How does a binder grip a surface that mixes charge with grease? At this site on an XRE family transcriptional regulator from Rhizobium, acidic and basic side chains lie among hydrophobic ones, spread over helices and loops. Covering the hydrophobic groups sheds water profitably, but burying a charge without a partner is costly.

The target sequence: MDAKEIFGWNLRKARIAKGLTQEALALEADVDRAYLGRIERGKENVTINVIEMLSRKLDAPLDKLFQVPPKDEPKPLPLKAGRRPGKRV

The starting nanobody: QVQLQESGGGLVQAGGSLRLSCAASGITSRDNLMAWYRQTPGKQRERIAIISSGGATKYVDSVKGRFTISRDDAKNTMYLQMNSLIPEDTAVYYCNLRQFSTGGIETFWGRGTQVTVSS

The predicted pose of the binder on its target:
Amino acid sequence: MDAKEIFGWNLRKARIAKGLTQEALALEADVDRAYLGRIERGKENVTINVIEMLSRKLDAPLDKLFQVPPKDEPKPLPLKAGRRPGKRV
Amino acid sequence: QVQLQESGGGLVQAGGSLRLSCAASGITSRDNLMAWYRQTPGKQRERIAIISSGGATKYVDSVKGRFTISRDDAKNTMYLQMNSLIPEDTAVYYCNLRQFSTGGIETFWGRGTQVTVSS
Repeated sequence: MDAKEIFGWNLRKARIAKGLTQEALALEADVDRAYLGRIERGKENVTINVIEMLSRKLDAPLDKLFQVPPKDEPKPLPLKAGRRPGKRV
Repeated sequence: QVQLQESGGGLVQAGGSLRLSCAASGITSRDNLMAWYRQTPGKQRERIAIISSGGATKYVDSVKGRFTISRDDAKNTMYLQMNSLIPEDTAVYYCNLRQFSTGGIETFWGRGTQVTVSS
């Protein structure tokens, strides 16, 4: 996993732990939902200022957002968003 | 360069309606947020409504149920439908756009349009 993927993975975990949908966090953080979605998938090379802003909005420490996930950690499940993900894990 | 131009402001009697428009040019990212702010003399600008590129909206409590934000991306235009206007809605209304790309976040403002609600 590269740095963008590590950040995106941990950001998604932190958001879901706070009970926020992508749309809810996007509106709270004044960012577009599609942009936040690309960040969480590791597809966006975000600036340090965006990283700090998201850390503050989620009250998620920067060091936690850059921890390498355990090899077998399952992707966090979406909050009651309707359709089930494909195969779970 | 993104440029924003508001229109549709003016004088209206309490209980009346107005529709504000914000025409945008120079947008370089479809991932953008548009918002309406308002400001009365001596106070800070207040964001009253925001709309995402996907159409999700959020309002401050003072305008919920009375104001509706919308956007027409084919025309690069955002709207604010203001119903049941009260004198406390008197302010300069500003269009705001934030666009998001690998280069970061850019923020742009219109010059504002005056709305005056008479009793």

Numbering runs sequentially along each chain, not by an antibody scheme. Nothing here is measured in a lab: every structure and outcome is a computer prediction. Each mutant is built on, and compared with, the reference, our best design so far.

## R98K

What happens when lysine replaces arginine in the binder's CDR3? R98K is predicted to be neutral. R98 makes a salt bridge and a backbone hydrogen bond with target D30, whereas lysine only grazes it. Binder R47 also pairs with D30, which may cushion the loss. The reference stands.

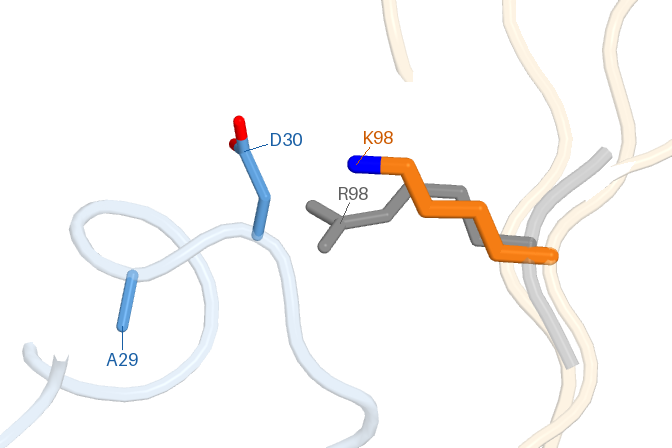
R98K beside target A29 and D30, with the old side chain gray, the new orange and the target's residues blue. In every panel, a dashed line is a polar contact in that particular model; the description keeps to bonds found in a majority of the models.

## N32M

What about N32M, in CDR1? Predicted binding is unchanged. Both side chains merely brush target D32, so methionine seems to find nothing to bury against. We keep asparagine.

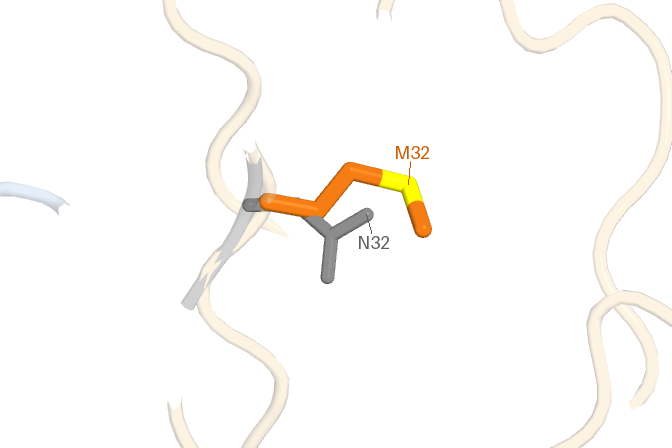
N32M, with no target residue near enough to draw.

## L33D

And L33D, next door? Predicted affinity falls. Leucine rests on target D30, V31 and D32, while the mutant cannot be placed reliably. Trading hydrophobic cover for an acid between two acids probably causes repulsion, and leucine stays.

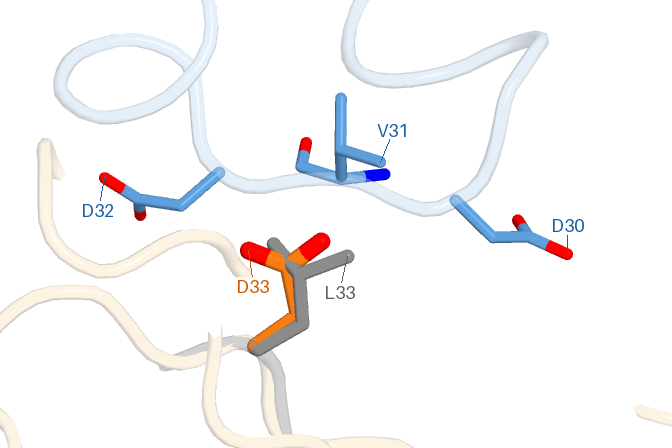
L33D overlaid on the reference pose, with target D30, V31 and D32.

## T107N

Does T107N, late in CDR3, matter? Predicted affinity holds level. Neither residue keeps steady contact with the target, and the substitution is dropped.

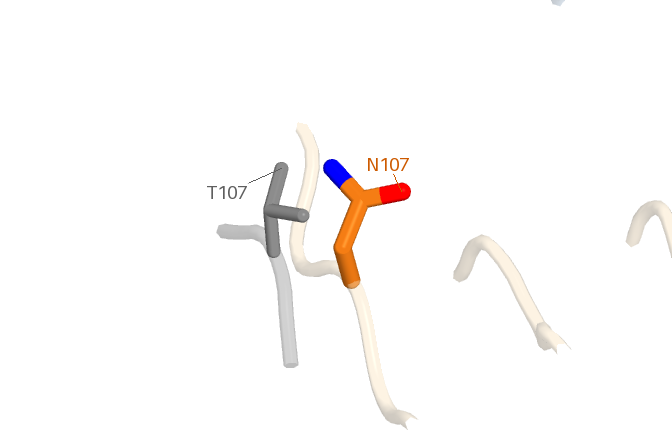
T107N, with no target residue within drawing range.

## T102N

How does T102N fare in mid-CDR3? It is predicted to be neutral. The backbone hydrogen bond to target E44 survives, and a second bond to E44 gives way to one with the backbone of target N45. The exchange looks even, so threonine remains.

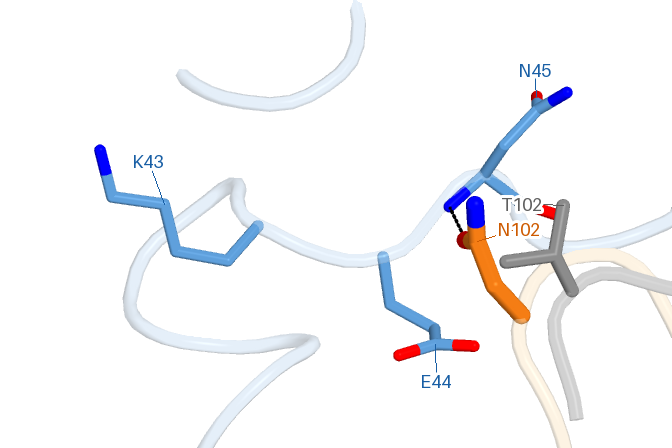
T102N with target K43, E44 and N45.

## F100H and S101T

What do F100H and S101T do together in CDR3? They are predicted to destabilize the complex. F100 lies across target D30, V31, D32 and Y35, while S101 skims Y35 and E44; the mutant has no dependable pose. A more polar ring may cover this patch poorly, though the two effects cannot be separated. Neither is kept.

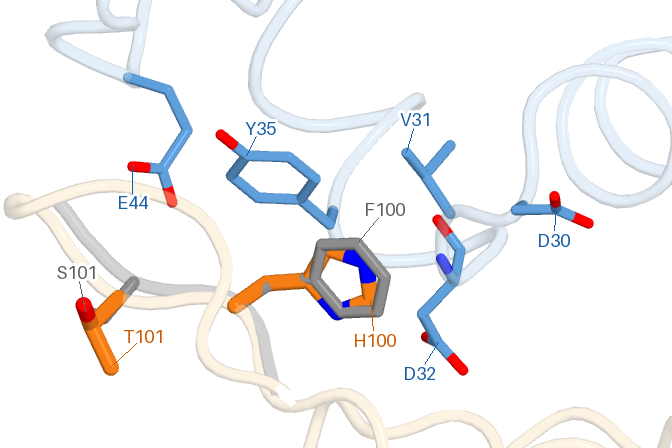
F100H and S101T with target D30, V31, D32, Y35 and E44.

## D31P

What if CDR1 takes D31P? Predicted binding stays the same. Binder D31 forms a salt bridge with target R38 but sits near the like charge of target D32. Proline still touches D32 and removes both attraction and repulsion, which may cancel. The reference is unchanged.

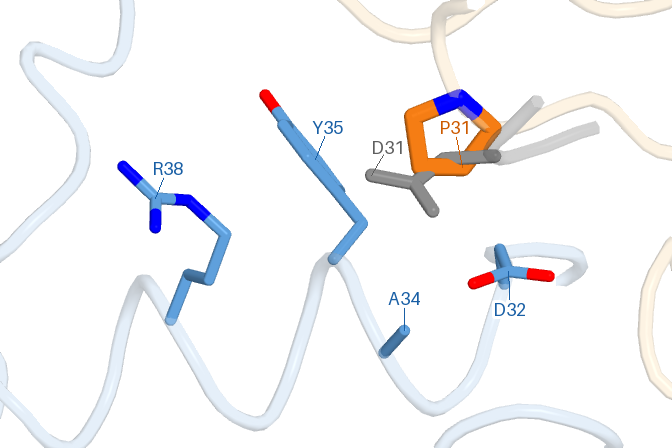
D31P with target D32, A34, Y35 and R38.

## A56L and G103T

How about A56L in CDR2 with G103T in CDR3? The pair is predicted to be neutral. Leucine extends alanine's contact with target E23 to L27, but binder K58 loses its salt bridge to target E28, perhaps offsetting that. Position 103 hardly reaches target T47 either way. Both are set aside.

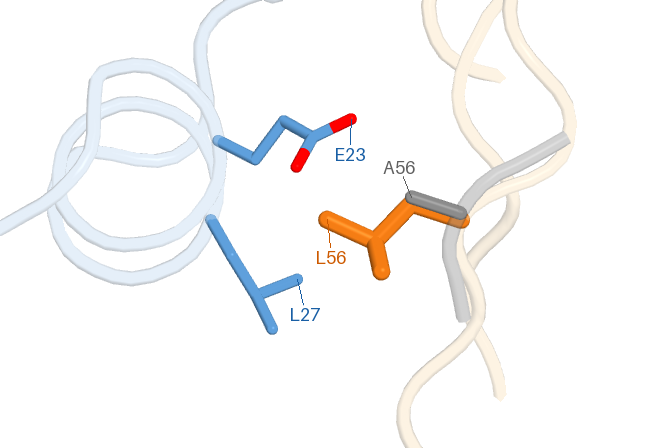
A56L with target E23 and L27.

## I105V

Does I105V, in CDR3, register? Predicted affinity is about the same. Isoleucine packs against target V50, and the shorter valine scarcely reaches it. That trimming seems tolerable, but isoleucine stays.

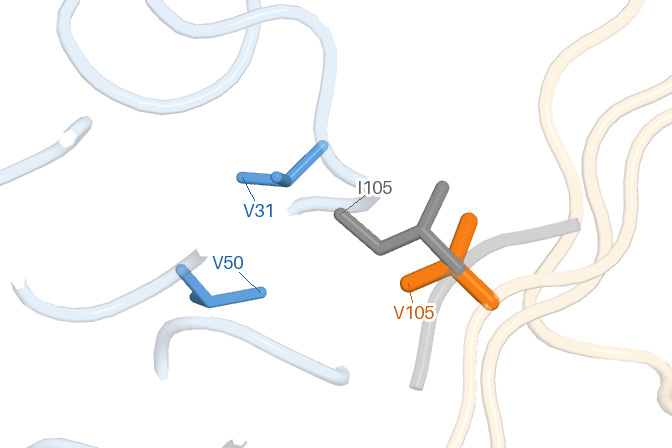
I105V with target V31 and V50.

## K58F

What follows from K58F in CDR2? Predicted affinity rises. Lysine leans on target L27 and pairs with E28; phenylalanine gives up the salt bridge and keeps L27. A rigid hydrophobic ring plausibly covers leucine well enough to outweigh an ion pair. This mutant becomes the reference.

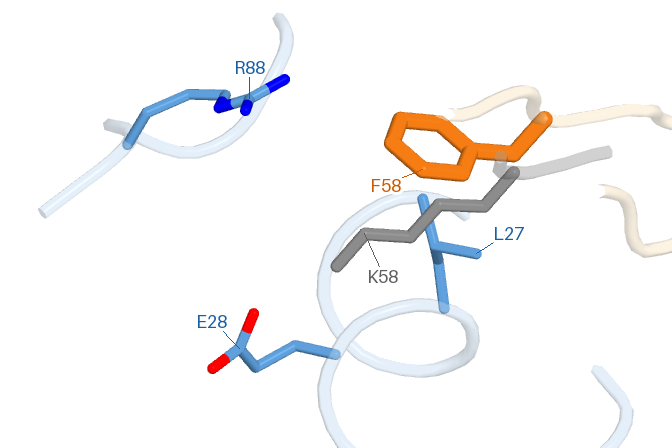
K58F with target L27, E28 and R88.

## I50Y

What does I50Y do, also in CDR2? Predicted binding is sharply reduced. Isoleucine lightly touches target L27, whereas the tyrosine mutant has no trustworthy placement. The likeliest reading is too little room for the ring, and we discard it.

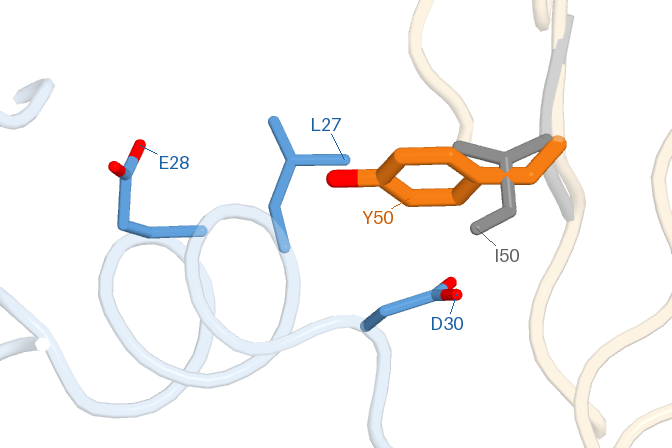
I50Y overlaid on the reference pose, with target L27, E28 and D30.

## F58K and T102D

What if F58K in CDR2 comes with T102D in CDR3? The combination is predicted to be deleterious, and its pose is uncertain. It removes the ring from target L27, undoing the earlier gain, and puts an acid where threonine bonds through its backbone to the acidic target E44. Either could contribute, and neither is kept.

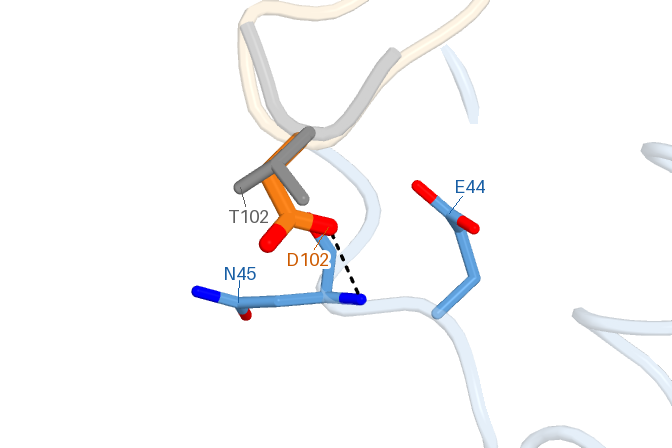
T102D with target E44 and N45.

## F58L

What does F58L do on its own? Predicted affinity drops. Leucine still contacts target L27, and binder A56 gains contact with target E23, so the contacts alone do not explain it. Perhaps the ring's broad face matters beyond hydrophobicity. Phenylalanine stays.

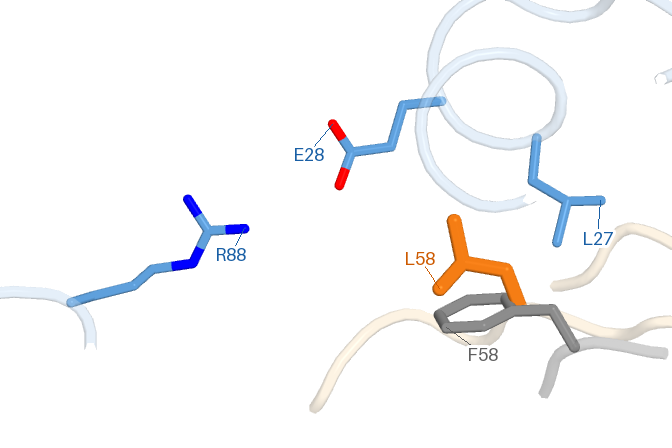
F58L with target L27, E28 and R88.

## S52F and R98K

How does S52F in CDR2 fare alongside R98K in CDR3? Together they are predicted to stabilize the complex. Serine hardly meets target D32, but phenylalanine spreads over A26, L27, D32 and R33. Binder R47 gains a hydrogen bond to the backbone of target L27, and binder I50 settles against that leucine.

K98 this time preserves arginine's contacts with target D30. Since R98K alone was predicted to be neutral earlier, the new ring is the likelier cause, though it is never tested alone. Both substitutions enter the reference.

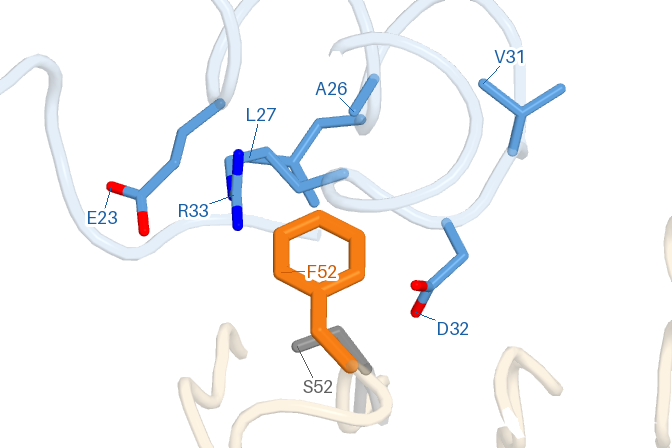
S52F with target E23, A26, L27, V31, D32 and R33.

## F58L revisited

What does F58L do in this new setting? Predicted affinity falls steeply. F58 now reaches target E23, L27, K87 and R88, and leucine retains only L27. The ring's wider reach may explain the larger penalty, and we retain it.

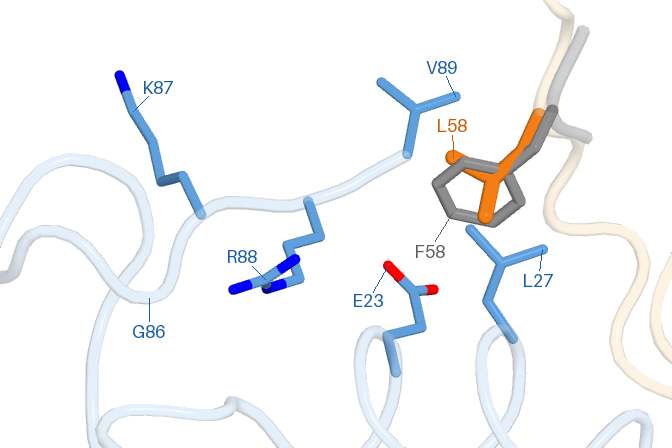
F58L with target E23, L27, G86, K87, R88 and V89.

## T102Q and I105L

What comes of pairing T102Q and I105L in CDR3? They are predicted to be strongly deleterious. In the reference, T102 skims target E44, N45 and T47, and I105 rests on target V50; the mutant yields no reliable arrangement. Extra length or altered branching might disturb the loop, but we cannot say which. Both are rejected.

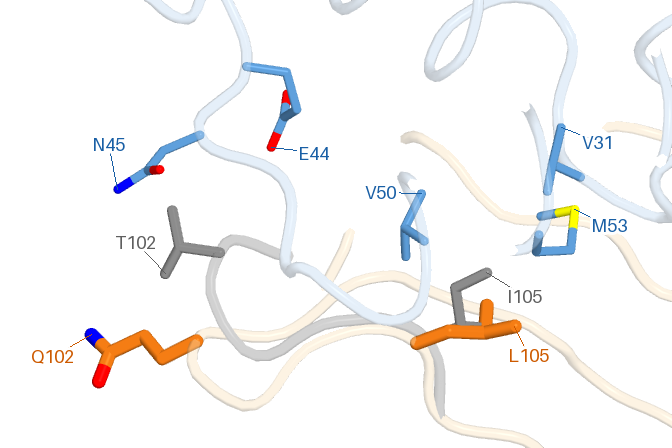
T102Q and I105L overlaid on the reference pose, with target V31, E44, N45, V50 and M53.

## D31Q and G103Y

And D31Q in CDR1 with G103Y in CDR3? Predicted binding is unchanged. Glutamine gives up both the salt bridge to target R38 and the repulsion from D32, and lies against Y35 instead. Even tyrosine at 103 only grazes target T47. The reference stands.

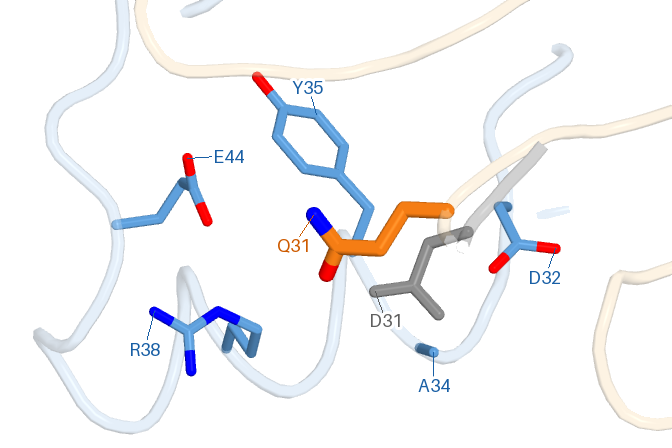
D31Q with target D32, A34, Y35, R38 and E44.

## I50V

What does I50V do in CDR2? Predicted binding is improved. Valine packs against target L27 as isoleucine does, and binder R47 now packs there too. Losing a methyl group may let the neighbors close in, consistent with tyrosine being too bulky here. This is the new reference.

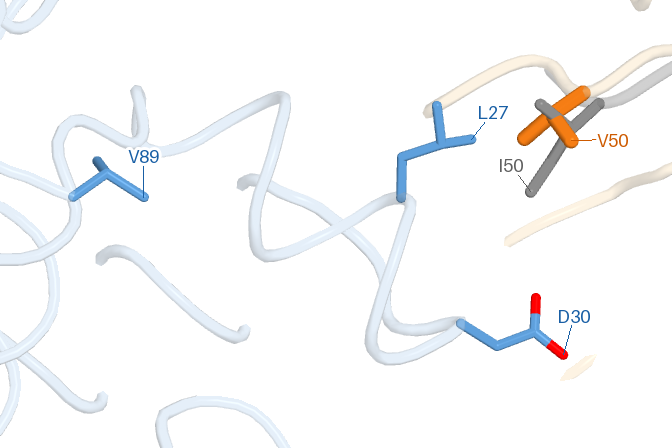
I50V with target L27, D30 and V89.

## L33P

What about L33P in CDR1? It is predicted to destabilize the complex severely. Leucine covers target D30, V31 and D32, and with proline no credible pose emerges. Like aspartate, proline probably cannot supply that cover, and it may also distort the backbone. Leucine stays.

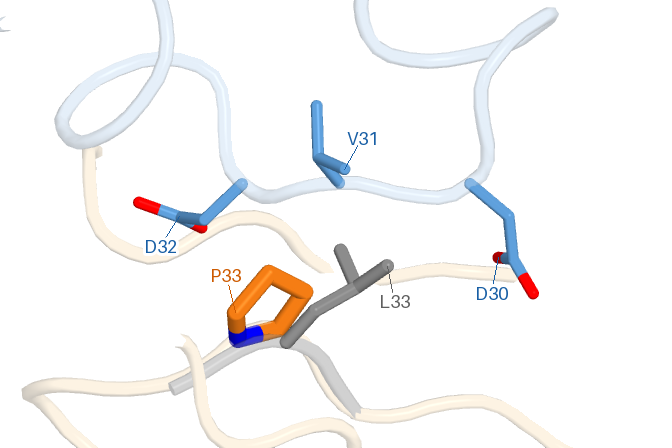
L33P overlaid on the reference pose, with target D30, V31 and D32.

## What the target asks for

The best design carries I50V, S52F, K58F and R98K. Its modelled interface is confident, and its predicted binding is far better than the starting nanobody's.

Its sequence: QVQLQESGGGLVQAGGSLRLSCAASGITSRDNLMAWYRQTPGKQRERIAVIFSGGATFYVDSVKGRFTISRDDAKNTMYLQMNSLIPEDTAVYYCNLKQFSTGGIETFWGRGTQVTVSS

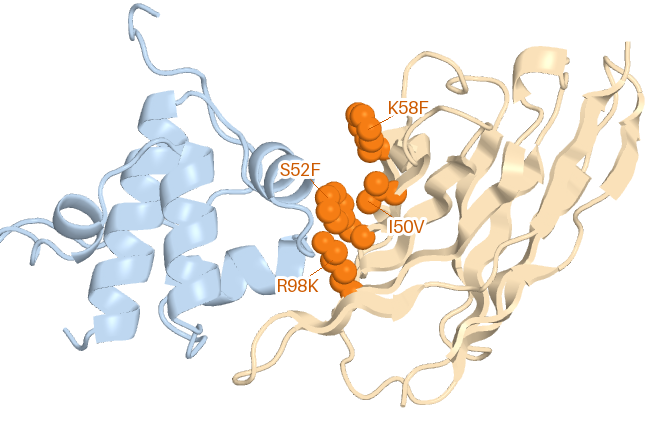
The final complex, with the target pale blue, the binder pale orange and side chains changed from the start as orange spheres.

The predictions favor hydrophobic cover around target L27: phenylalanines at binder positions 52 and 58, and a small valine at 50. On the target's D30 to D32 loop, they favor keeping binder L33 and F100. Binder R47 and a basic residue at 98 pair with target D30, binder S53 hydrogen-bonds to target D32, and an aliphatic side chain at 105 meets target V50. Binder positions 31, 32, 103 and 107 appear tolerant of the substitutions tried.

The predictions argue against aspartate or proline at binder position 33, tyrosine at 50, and lysine or leucine at 58. They also disfavor F100H with S101T and T102Q with I105L, although those substitutions are known only as pairs.